User: The target is bacterial 2-succinyl-6-hydroxy-2,4-cyclohexadiene-1-carboxylate synthase: MVIDEGGAGVPILLLHGLMGSARTWDGQVEWLRAFGRVFTFDAAGHGRAALPELSTEAFVADLAAATARIGEPMVVIGHSMGGLHGWMFAAAYPERVRALVVEDMAPDFRGRTAQDWARMIEAWPQPFPDADAVLNFFGPVAGRYFLRAFTHGPDGYRLHGAVTTFRDISEEWGTRDFWAQWDAVRVPALLIEGEHTITPAGQMRRMAERPGTRHVVVPDAGHLVHDDQPAAYRAEVSRFLTEVLA

The starting nanobody, numbered sequentially, is: QVQLVESGGGLVQAGGSLRLSCAASGRTSRISAMGWFRQAPGKEREFVAAIYVYSGSTYYADSVKGRFTISRDNAKNTVYLQMNSLKPEDTAVYYCAASNSPFLFTDPEGFYYWGQGTQVTVSS

The two are predicted to dock like this:
Amino acid sequence: MVIDEGGAGVPILLLHGLMGSARTWDGQVEWLRAFGRVFTFDAAGHGRAALPELSTEAFVADLAAATARIGEPMVVIGHSMGGLHGWMFAAAYPERVRALVVEDMAPDFRGRTAQDWARMIEAWPQPFPDADAVLNFFGPVAGRYFLRAFTHGPDGYRLHGAVTTFRDISEEWGTRDFWAQWDAVRVPALLIEGEHTITPAGQMRRMAERPGTRHVVVPDAGHLVHDDQPAAYRAEVSRFLTEVLA
Amino acid sequence: QVQLVESGGGLVQAGGSLRLSCAASGRTSRISAMGWFRQAPGKEREFVAAIYVYSGSTYYADSVKGRFTISRDNAKNTVYLQMNSLKPEDTAVYYCAASNSPFLFTDPEGFYYWGQGTQVTVSS
């Protein structure tokens, strides 16, 4: 579901990561309004019904349909899964995208499996009875991230999608690569990598070999770069947007 | 950055016990998980156990479940691996590892900081 976050001018679309939500962008929306009209998006299976097919192409088609009414080429800013969806969207619908930001995502996760982390997530003590339980379990950065993403029901906080859905989404990433689709992107791009990225070593640097791509590594940041280092993230994205919207 | 130092390895008879320690120093405030991997001669490094720093939740490889216990001393920034009922196939170099991502895969590529390793040898 597309949410209009306000602002005016160039449409800016924010795409969350796996197990995230539109709310995981709350810390970024206000300053992004200086650059355009901001939209967020809840991916299928994230607080709403999952798709019958969990391929990356199915998610991109759902995104394309949900944003059809925007009507102008967008700046697309994606975190993790949202970064993959963003470049897949730019490759499949090049007339719909004018610039791209990818936060901590890479094209080739083959050789990795979601089974181990899916078992870890299944063991989470859900529902968490209150916000403090979430913060105490995950720590201050990841805890705030999950507080924004989780469903808050009468008995506490819980995942807003099925663990099996999240597992199956990431398992598809382990069966293929997305290099061809990245290489097909024709618009300026900014790659933001955390110093302690979860992406396979060297892949985001290699993505930067595509013409028109800037790559920055943010010190003291992990996978949640805009949460770990919000000031550095804002500075780099603002510099990029100033250039591409000039 | 983060420095990890293991200790407690050695030679032990089958059926015996050892306790490994891993002390973390440096910028440890962002560590989300710590764990242990091991590498036997001629084999790839494999996951043994991990603990989430904030929650204390623990995870084990099937091959060690019920025999090994991972724990953490919050005051000392130290993680322990209590290894009981040791078998000759537990012989390996044991490495302490740390990650600052909550989306941790249990393969070695999911960990950013590594110790130098400590040898554990289990004789029959």

Advisor: All structures and binding outcomes here are computed predictions, not measurements.

User: The first trial is Y to F at position 54, in CDR2, where the tyrosine rests against target F138, G139 and P140. Would the binder hold on more firmly?

Advisor: No, it is predicted to hold about as firmly, so the starting design remains our reference. F54 keeps those contacts, suggesting the hydroxyl is dispensable.

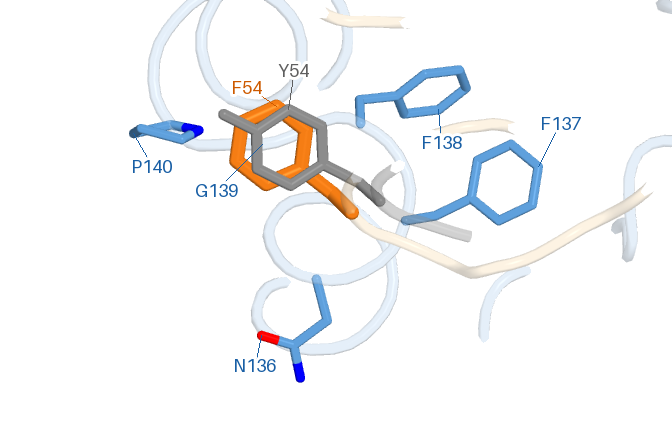
Y to F at position 54 near target F138, G139 and P140, with the old side chain gray, the new one orange and target residues blue. Throughout, dashed lines are the polar contacts of just the one model drawn; a bond that most other predictions lack is treated as absent in the text.

User: Next come Y to W at position 54, S to T at 55 and Y to F at 113. S55 touches target F137, and Y113, in CDR3, hydrogen-bonds to target H196. Should I expect a boost?

Advisor: No, expect a steep decline, so the reference stays. The model cannot place this binder reliably, leaving no contacts to explain why.

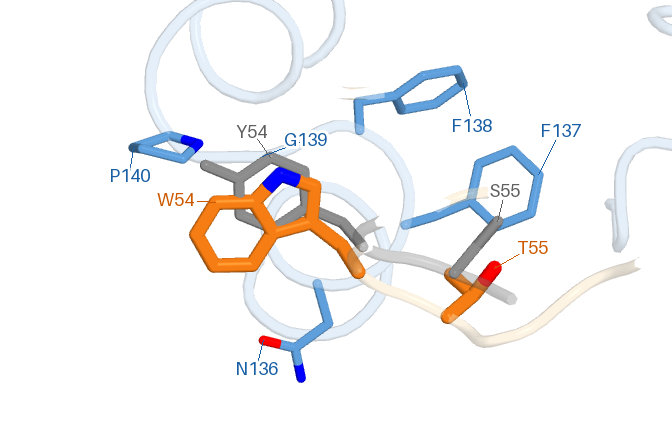
Y to W at position 54 and S to T at 55, with target N136 through P140.

User: Would Y to N at position 54 and S to W at 55, at that same patch, change binding?

Advisor: Yes, predicted binding weakens, and both are dropped. N54 moves to target N136 and F137, while W55 touches target P125 and F137. Binder N100 and F103 lose target H196 and Y145, respectively. Removing the ring at 54 may cost packing, though either mutation could be responsible.

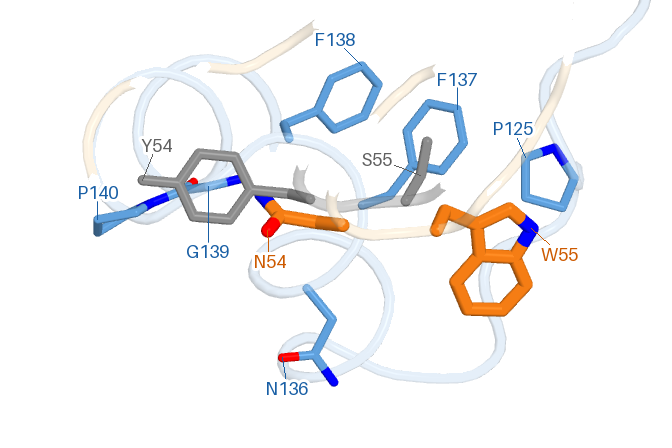
Y to N at position 54 and S to W at 55, with target P125 and N136 through P140.

User: In CDR3, S101 grazes target I198 and H223. With S to T at position 101, would the grip be firmer?

Advisor: No, the predicted grip is similar, and the reference stands. T101 only brushes target I198, so its extra methyl apparently adds little.

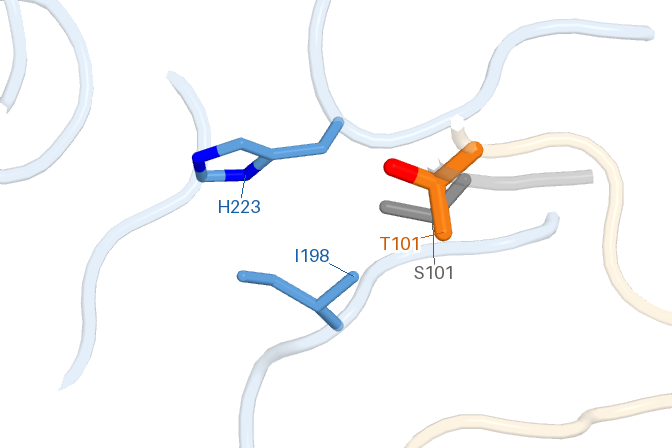
S to T at position 101, with target I198 and H223.

User: Take R to I at position 30, S to W at 101 and L to I at 104. R30, in CDR1, salt-bridges target D228, and L104 skims target W117 and M120. Is a boost likely?

Advisor: No, expect no real change, so none is kept. The binder shifts, putting I30 against target V141 and W101 against target Y145, F146, H223 and L224, while I104 skims M120. This packing may offset losing the salt bridge and some of binder F103's contacts.

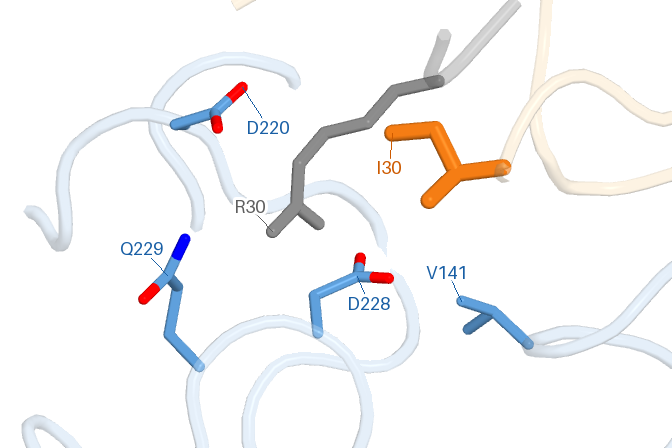
R to I at position 30, with target V141, D220 and D228.

User: P102, in CDR3, sits against target A142. Would P to I at position 102 alter binding?

Advisor: Yes, predicted binding strengthens, making this the reference. I102 contacts target F138 and F146 as well as A142, so the branched hydrophobic side chain probably fills this nonpolar patch better. Binder N100 also gains a hydrogen bond to target H196, though F103 loses target Y145.

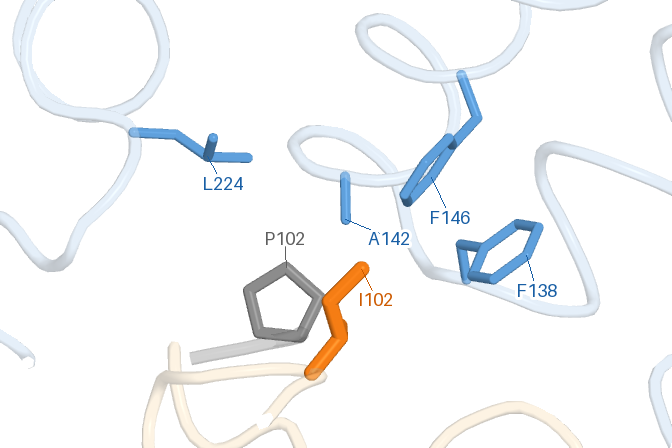
P to I at position 102, with target F138, A142 and F146.

User: E109, in CDR3, forms a salt bridge with target R112. Would E to D at position 109 tighten the hold?

Advisor: No, the modelled hold is much the same, and E109 stays. The shorter acid still pairs with R112, suggesting either length serves.

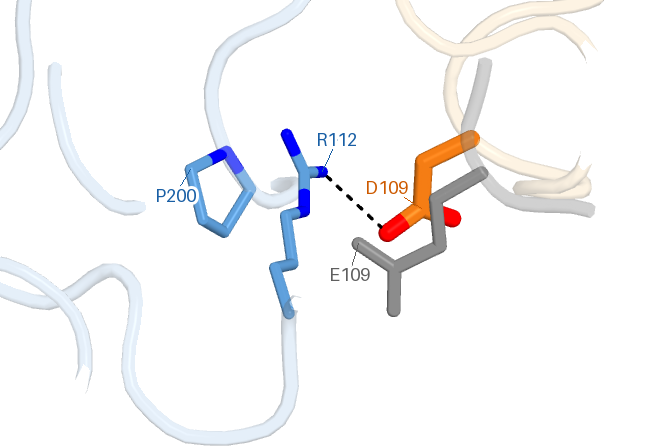
E to D at position 109, with target R112 and P200.

User: Should I expect a gain from S to L at position 57 with L to V at 104? S57, in CDR2, hardly reaches target F137, while L104 now lies against target I198.

Advisor: Yes, a gain is predicted, and both enter the reference. L57 nestles against target A123 and F137, whereas V104 merely grazes target M120. Added hydrophobic contact at 57 is a plausible cause, but this trial cannot separate the two.

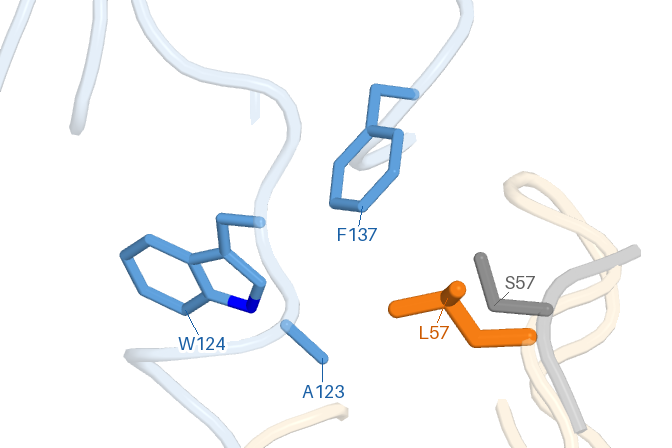
S to L at position 57, with target A123, W124 and F137.

User: Consider Y to M at position 54, I to T at 102 and Y to F at 112. Y54 covers target F138 through P140, I102 occupies its nonpolar patch, and Y112 touches target H196. Would binding differ?

Advisor: Yes, it is predicted to be far weaker, so the reference holds. M54 and T102 make only glancing contacts, while F112 lies against target H196 and T197. Lost packing at 54 and 102 probably matters, in unknown proportions.

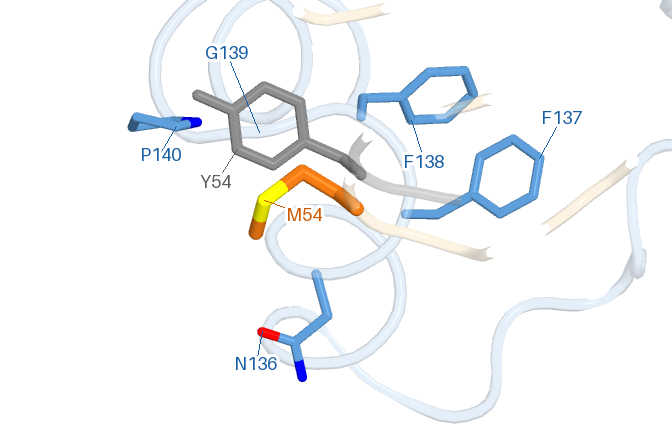
Y to M at position 54, with target N136 through P140.

User: Would R to Y at position 30, S to A at 55 and N to R at 100 give a firmer grip? R30 bonds with target D220 and D228, S55 with target F137's backbone, and N100 with target H196.

Advisor: No, the computed grip loosens, and the set is discarded. Y30 has no stable contact, A55 keeps the backbone bond, and R100 salt-bridges target D220 and D228. Losing R30 may outweigh those new bridges, but no mutation is isolated.

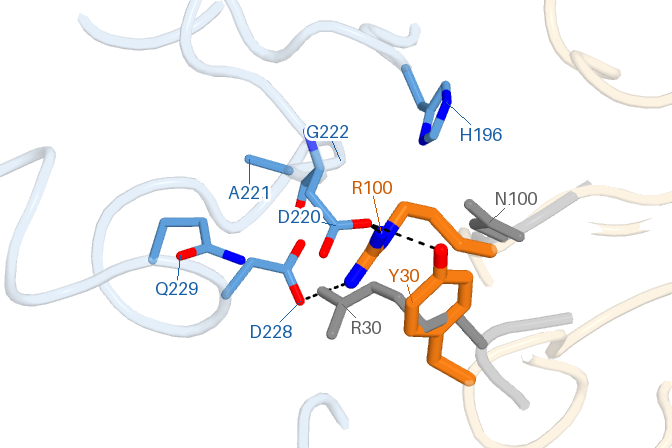
N to R at position 100 and R to Y at 30, with target H196, D220 and D228.

User: V104 only brushes target M120. Should reverting it, V to L at position 104, boost binding?

Advisor: No, expect no change, so V104 stays. L104 regains target I198 without evident benefit, which points to L57 as the source of the earlier paired gain.

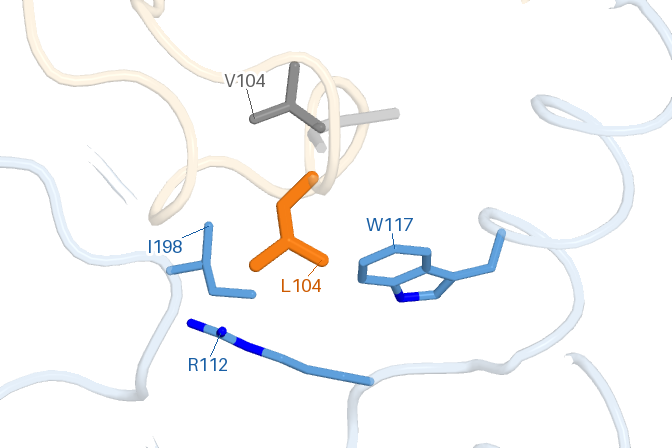
V to L at position 104, with target R112, W117 and I198.

User: Would S to N at position 55 with F to R at 105 make a difference? S55 shares a backbone hydrogen bond with target F137, and F105, in CDR3, skims target D116.

Advisor: Yes, predicted binding falls, and neither is kept. N55 touches F137 without that bond, R105 sits near target R112, and binder D107 loses its salt bridge to R112. Repulsion between the arginines and the lost bonds could all contribute.

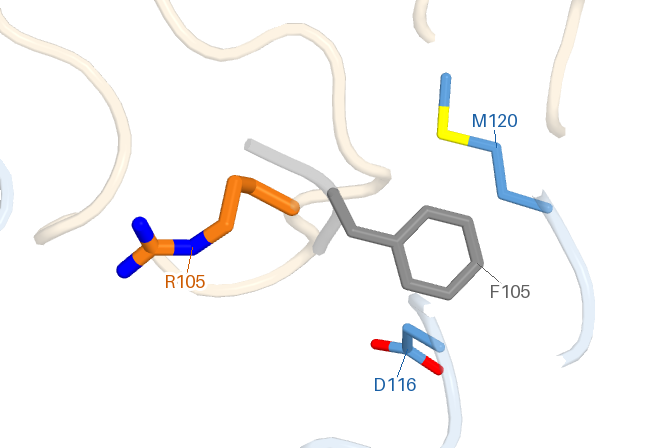
F to R at position 105, with target D116 and M120.

User: Now take Y to R at position 54, F to N at 105 and E to I at 109. These replace the ring on target F138 through P140, the light touch on target D116 and a bridge to target R112. Would the binder hold more firmly?

Advisor: No, less firmly in the prediction, leaving the reference unchanged. On the target, R54 retains only G139, N105 meets D116, and I109 touches R112 and P200. These contacts probably cannot replace the ring's packing and the charge pair.

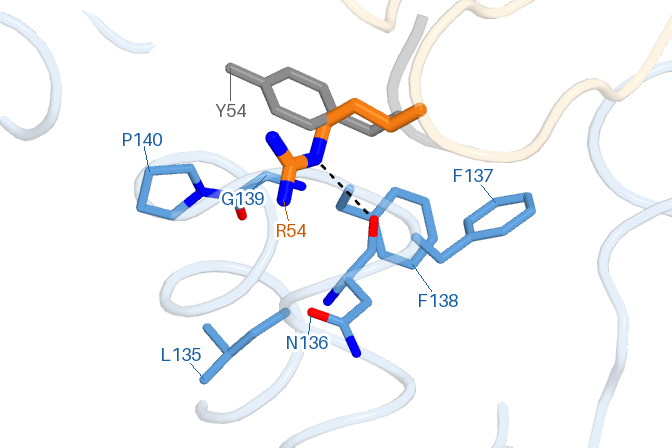
Y to R at position 54, with target L135 through P140.

User: Should I expect a boost from N to R at position 100, S to N at 101 and V to L at 104? N100 hydrogen-bonds to target H196, while S101 and V104 graze target I198 and M120, respectively.

Advisor: Yes, a boost is predicted, and this becomes the reference. R100 salt-bridges target D220 and D228 and lies along H196, A221 and G222, this time with binder R30 retained. N101 hydrogen-bonds to the backbones of target H196 and H223, while L104 skims target W117. Since the mutation at 104 is neutral alone, the gain probably comes from R100, N101 or both.

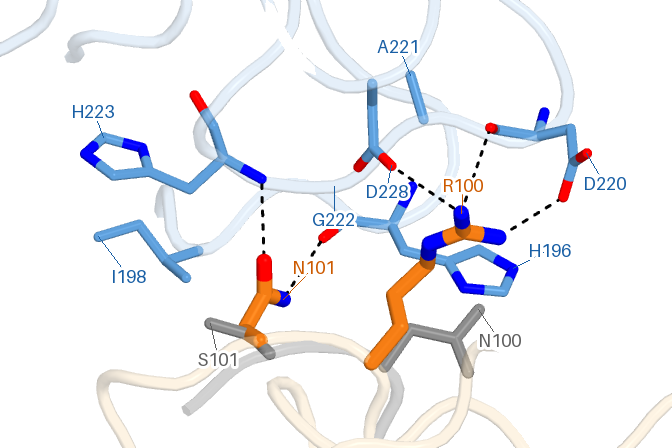
N to R at position 100 and S to N at 101, with target H196, D220, H223 and D228.

User: Which design is best overall?

Advisor: This last reference, with L57, R100, N101 and I102 as its net changes, is predicted to bind far better than the start, with a confidently modelled interface: QVQLVESGGGLVQAGGSLRLSCAASGRTSRISAMGWFRQAPGKEREFVAAIYVYSGLTYYADSVKGRFTISRDNAKNTVYLQMNSLKPEDTAVYYCAASRNIFLFTDPEGFYYWGQGTQVTVSS

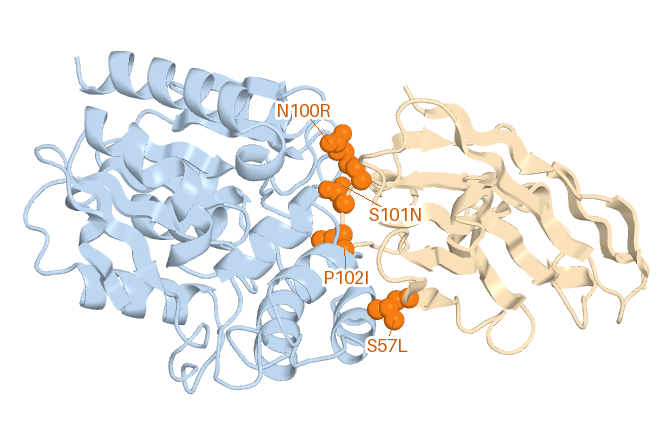
The final complex, with the target pale blue, the binder pale orange and side chains that differ from the start as orange spheres.

User: What does this target want from a binder?

Advisor: The predictions favor hydrophobic packing around target F137 through F146, supplied by tyrosine or phenylalanine at binder position 54, leucine at 57 and isoleucine at 102. They also favor complementary charges, with arginines at 30 and 100 facing target D228 and D220, and acids at 107 and 109 facing target R112. Asparagine at 101 offers hydrogen bonds to the target backbone, though its benefit is not separated from R100's. Position 104 accepts leucine or valine.

Judging only from combined mutations, the predictions discourage nonaromatic residues at 54, a small polar residue at 102, and positive charge near target R112.